The starting design is a 71-residue minibinder that lays two helices against its target, the preprotein translocase subunit SecA from Hyphomicrobiales (possibly a single domain of it).

Target sequence: MKLSDDARSILVFAAYHQLLSGDPVKEVVLDDGAGHHASSKGQAELEDGGLIRIDGKRAEITDEGQSVLATVIDAIRNATAG

Starting design: ARFVIDVLKLLLRDFRRNEGKGARTYLDIARVVLRRGSYGFLIADVDEDKVTPEEAERILEELIKYLEENS

Predicted structure:
Amino acid sequence: MKLSDDARSILVFAAYHQLLSGDPVKEVVLDDGAGHHASSKGQAELEDGGLIRIDGKRAEITDEGQSVLATVIDAIRNATAG
Amino acid sequence: ARFVIDVLKLLLRDFRRNEGKGARTYLDIARVVLRRGSYGFLIADVDEDKVTPEEAERILEELIKYLEENS
């Protein structure tokens, strides 16, 4: 699946939250109330691809979305090579 | 370093799309990613709470440029 930079940015935000908490992230915040709004194009792309299920200002990350997110997190962790 | 550069470019693009709003969040994400890439020292002294949108944009641009030139 080829994702636009708009969609990839949303996944980076999800990966950031998982890295901070240390726990799997089941949802991504689309509108944090502090000025960050997830790209509407990115949201639509992720939903059309079955990676998220939008619910207002938040979105549930689907099983397929979790698989993609895991690869992003692994790439971030592997960037240090140790 | 290529992955870190790619992430920083995504953040800068999204920051600009979001009209410079949320600078603190974008810089904090950059910090987390830089720390995983052993580049945490590049942003260690930045005070996310006091940065203007213009300063945040410049910081992201300079981080990208530095990493492209030095990695």

Every structure and binding change here is computed by a model, not measured.

On the binder's first helix, F3 rests against target A75, I76 and A79, and L10 against target D5 and R8, while R17 and N18 hydrogen-bond to the backbone of a target loop. On its second helix, Y26, I29 and V32 cover target H36, F13, Y16, L19 and L20. This design is our initial baseline, the best so far, against which a new design is judged.

What is the effect of L10N, which replaces the leucine lying against target D5 and R8? Unfavourable: predicted binding suffers, and the baseline stays. The model cannot place this design reliably, but asparagine probably covers the target helix less well than a larger, nonpolar leucine.

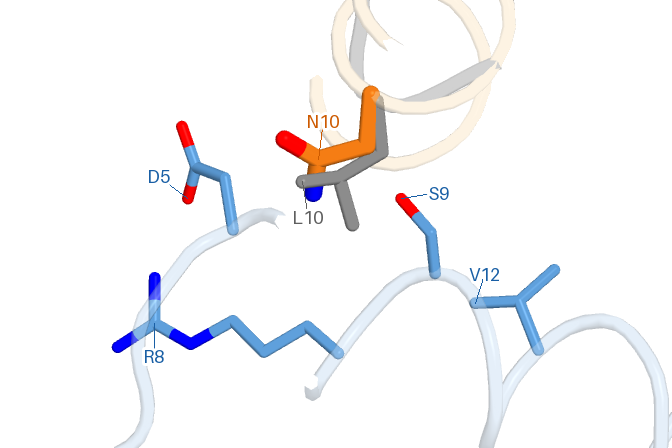
L10N overlaid on the earlier pose near target D5, R8, S9 and V12, with the old side chain gray, the new one orange and target residues blue. Here and below, any dashes link polar atoms that lie close in one sampled model; the text goes by what most predictions agree on, which may be fewer bonds.

Binder V4 grazes target A79, while R36 touches target I76 and hydrogen-bonds through its backbone to T80. After V4I and R36E, does the binder hold on more or less avidly? More avidly, the model suggests, and both substitutions enter the baseline. I4 settles on target A79, and E36 meets target L19 and forms a salt bridge with R77. Binder V7 and V33 also gain contact with target V12 and I76, respectively. Fuller packing and complementary charge may both contribute.

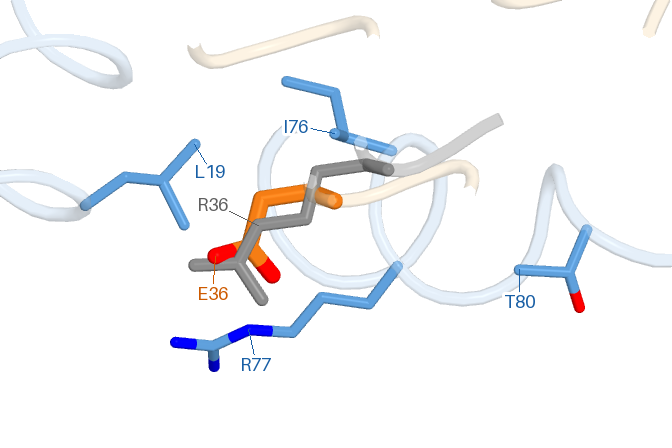
R36E with target L19, I76, R77 and T80.

Do V32I and E36D improve binding, given that V32 sits against target Y16, L19 and L20, and E36 against target L19 and R77? No, predicted binding is far worse. No dependable structure emerges; isoleucine may crowd the site, or the shorter aspartate may fall short of target R77.

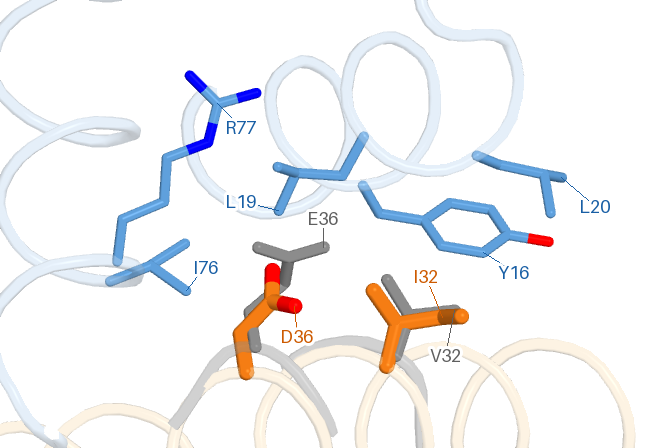
V32I and E36D with target Y16, L19, L20 and R77.

Binder F3 lies on target A75 and I76, while binder Y39 has no lasting contact. Do F3R and Y39H make a better binder? No, a worse one, by prediction. R3 touches target A75 and A79 but not I76, and H39 stays unengaged. A charge plausibly suits this nonpolar patch poorly, though neither substitution is tested alone.

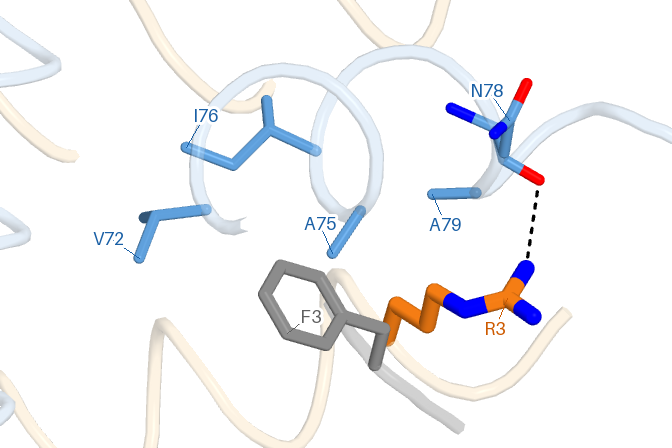
F3R with target V72, A75, I76 and A79.

Binder Y26 hydrogen-bonds to target H36, and I29 nestles against target F13 and Y16. How would you characterise Y26S with I29W? Strongly unfavourable: computed binding falls steeply, and the pose is uncertain. Serine is probably too short to reach the histidine, and tryptophan may be too large beside the two rings.

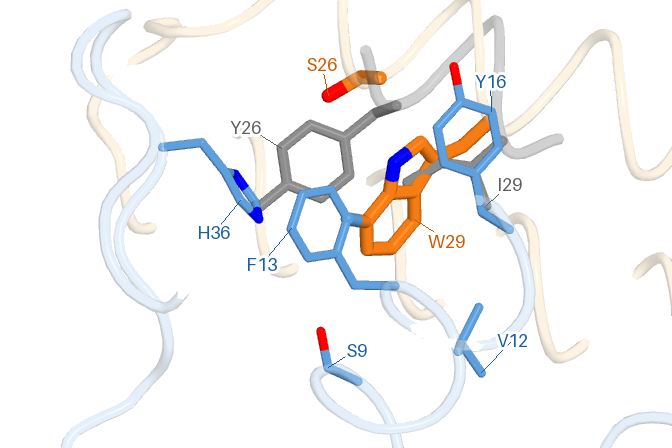
Y26S and I29W with target F13, Y16 and H36.

Is binding more or less avid after F3Y and D14T, which alter the ring on target A75 and I76 and the aspartate on target S9? Much less avid, the model suggests. Without a trustworthy pose, we can only suspect a hydroxyl buried in a nonpolar patch, or a branched threonine fitting awkwardly in the helix.

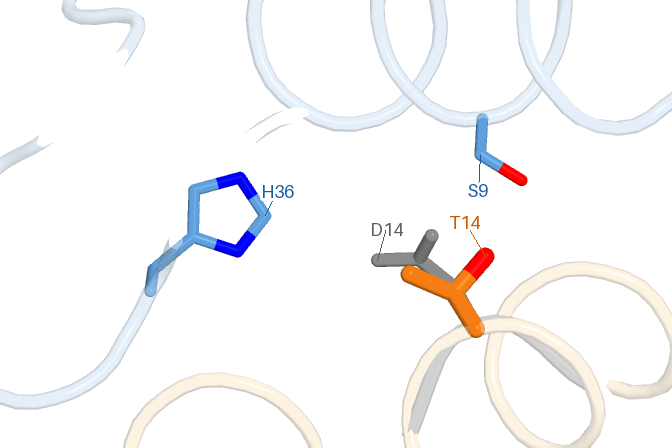
D14T overlaid on the earlier pose, with target S9 and H36.

Binder R13 touches target D5 and forms a salt bridge with D6, while G37 only brushes target I76 and T80. Do R13N and G37A help? Yes, predicted binding goes up, and both join the baseline. N13 has no steady partner, but A37 now rests on target A79. Alanine may add packing and steady the helix; whichever substitution is responsible, that salt bridge appears dispensable.

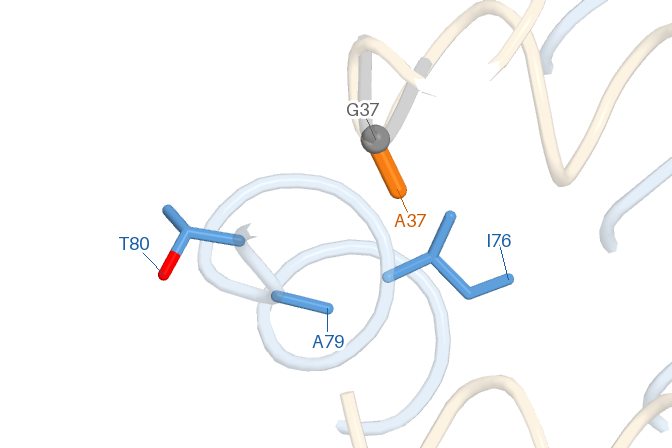
G37A with target I76, A79 and T80.

Binder D28 leans on and hydrogen-bonds to target Y16, whereas binder S38 makes no regular contact. Is the design better with D28H and S38G? No, it is predicted to be about the same, and neither is kept. H28 retains both interactions with target Y16 and adds contact with L20, so histidine seems able to do the aspartate's job.

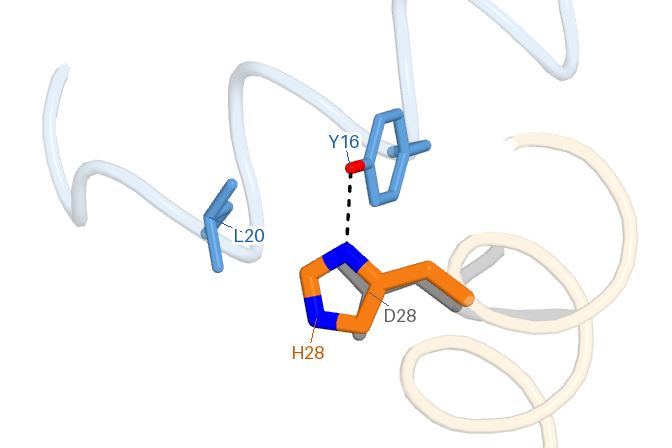
D28H with target Y16 and L20.

What does L10Q do, at the leucine covering target D5 and R8? It is very unfavourable: modelled binding suffers greatly. Q10 hydrogen-bonds to the backbone of target D5 and touches D5 and S9, but binder D14 loses target S9 and binder K21 loses target G35. Both amides tried here do worse, suggesting that leucine's nonpolar surface matters more than an added hydrogen bond.

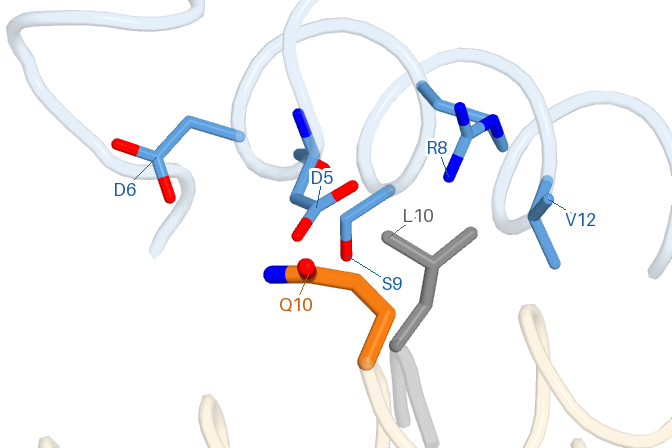
L10Q with target D5, R8, S9 and V12.

With D14 against target S9 and V32 against target Y16 and L19, do D14E and V32L tighten or loosen the hold? They loosen it greatly, in the prediction. The design finds no convincing placement. Each side chain grows by a carbon, perhaps more than one or both sites can accommodate.

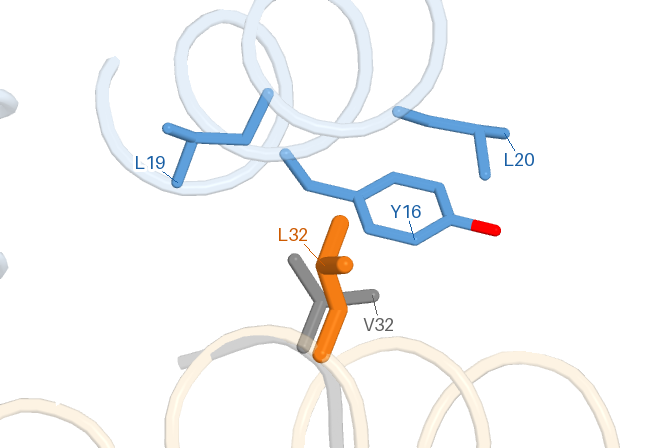
V32L with target Y16, L19 and L20.

Does binding improve with V7F and V32M, replacing one valine on target V12 and another on target Y16 and L19? No, it is expected to be far worse. The geometry is unresolved, but either larger residue could prop the helices away from the target.

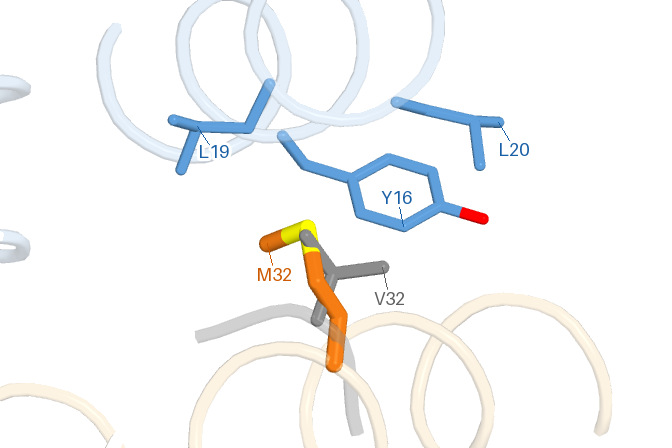
V32M with target Y16, L19 and L20.

Does K21N, at the loop lysine touching target G35, make a better binder? No, the model finds little difference, so the baseline keeps lysine. N21 still touches target G35 and hydrogen-bonds to its backbone, while binder N18 loses its own bond there. One bond seems simply to replace another.

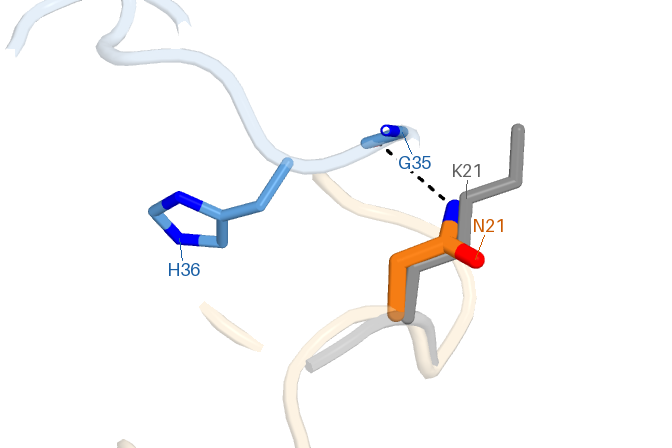
K21N with target G35 and H36.

Binder T25 skims target F13, and A37 sits on target A79. What is the effect of T25L with A37Y? Markedly unfavourable: predicted binding drops a long way. No reliable pose shows why. Tyrosine may not fit where alanine does, though the leucine could share the blame.

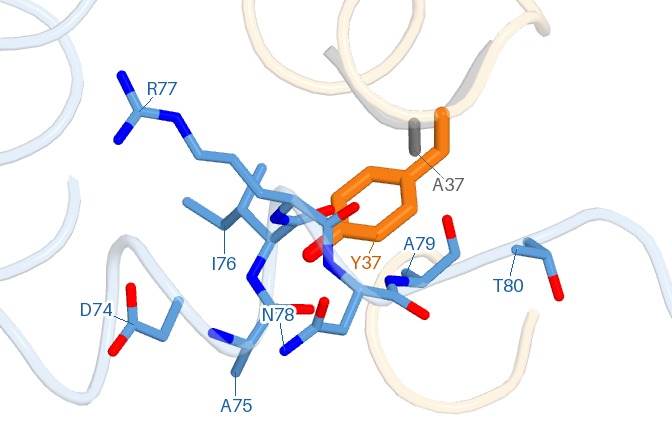
A37Y overlaid on the earlier pose, with target I76, R77, A79 and T80.

After A1S, at a terminal alanine that scarcely reaches target T80, is binding more or less avid? More avid, by the model's account, and this becomes the baseline. S1 touches target A79 and hydrogen-bonds to its backbone. Binder L11 gains contact with target V12, although N18 loses its bond to target G35. The new bond may anchor the start of the first helix.

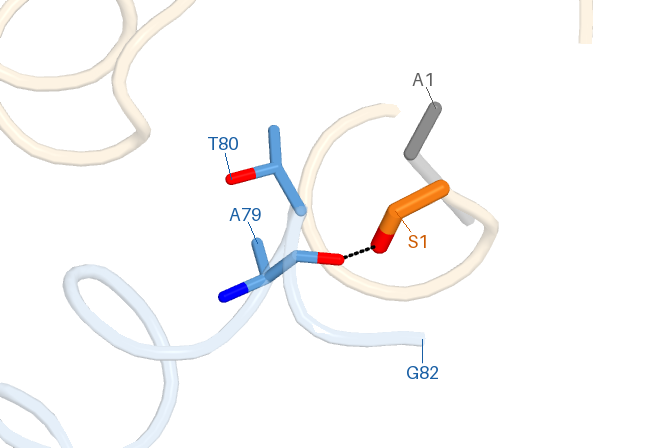
A1S with target A79, T80 and G82.

Does I4R help, where isoleucine lies against target I76 and A79? No, computed binding is far worse. R4 hardly meets target A79, and binder L10, L11 and A37 lose their links to target D5, V12 and T80, respectively, though D14 gains a hydrogen bond to target S9. Putting a long, charged residue on this nonpolar patch probably shifts the wider interface.

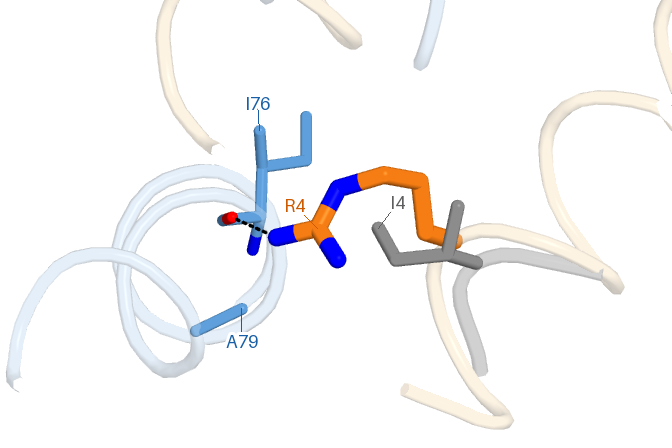
I4R with target I76 and A79.

Binder E36 touches target L19 and pairs with R77, while the backbone of A37 hydrogen-bonds to target T80. Do E36W and A37L make a better binder? No, a far worse one, as modelled, with no secure pose. Tryptophan cannot form the salt bridge, and either bulky residue may crowd the end of the helix.

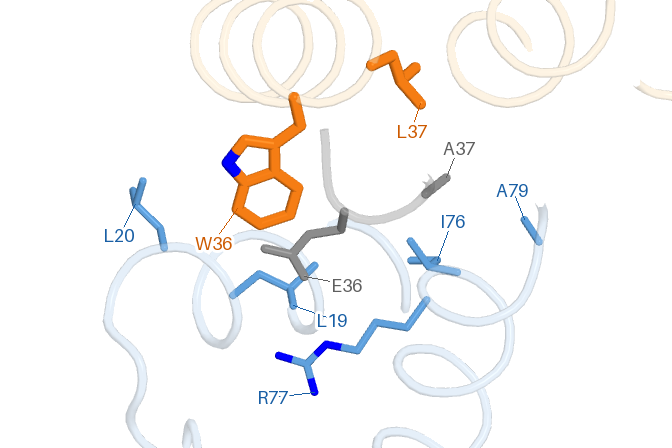
E36W and A37L overlaid on the earlier pose, with target L19, I76, R77 and A79.

How would you judge D28L with V32M, given that D28 hydrogen-bonds to target Y16 and V32 touches target Y16 and L19? Highly unfavourable: predicted binding suffers badly. L28 meets target Y16 without the hydrogen bond, and M32 keeps the valine's partners. Binder E36 gains target I76, but I4 and V33 lose it, and L11 leaves target V12. The missing bond may matter, as may methionine wedging the surfaces apart.

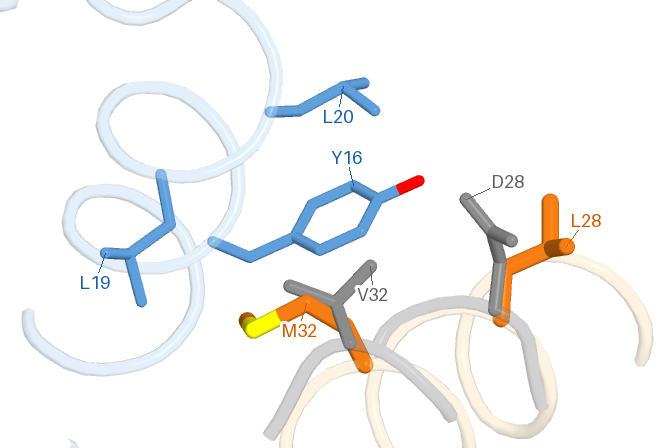
D28L and V32M with target Y16, L19 and L20.

The best design overall carries A1S, V4I, R13N, R36E and G37A, and is predicted to bind far better than the start, with a confidently modelled interface.

Final design: SRFIIDVLKLLLNDFRRNEGKGARTYLDIARVVLREASYGFLIADVDEDKVTPEEAERILEELIKYLEENS

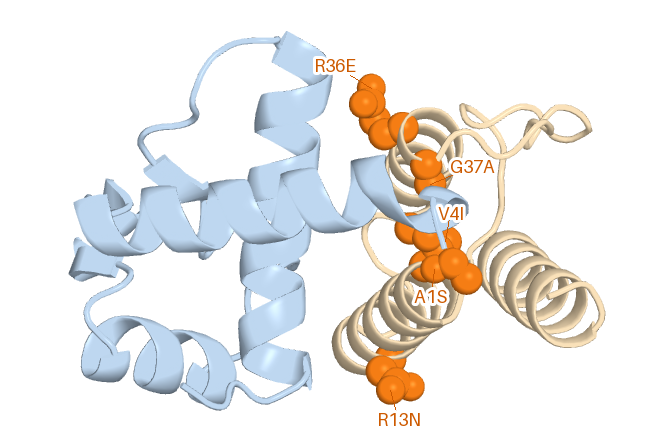
The final complex, with the target pale blue, the binder pale orange and side chains that differ from the start as orange spheres.

So what does this target want? The predictions favour nonpolar side chains along the binder's first helix: F3 and I4 on the patch formed by target A75, I76 and A79, and V7, L10 and L11 around target V12. Single substitutions make the case most clearly at positions 4 and 10. On the second helix, they favour compact I29 and V32 beside target Y16, and a small residue at 37, though this evidence comes from paired substitutions.

Around that core, the preferred design has polar residues with specific partners: S1 with the backbone of target A79, Y26 with target H36, D28 with target Y16, and E36 with target R77. The predictions argue against arginine at binder positions 3 and 4, amides at 10, and large side chains at 7, 29, 36 and 37. Every design that enlarges V32 is predicted to bind far worse, always alongside another substitution, so valine is the safest choice there.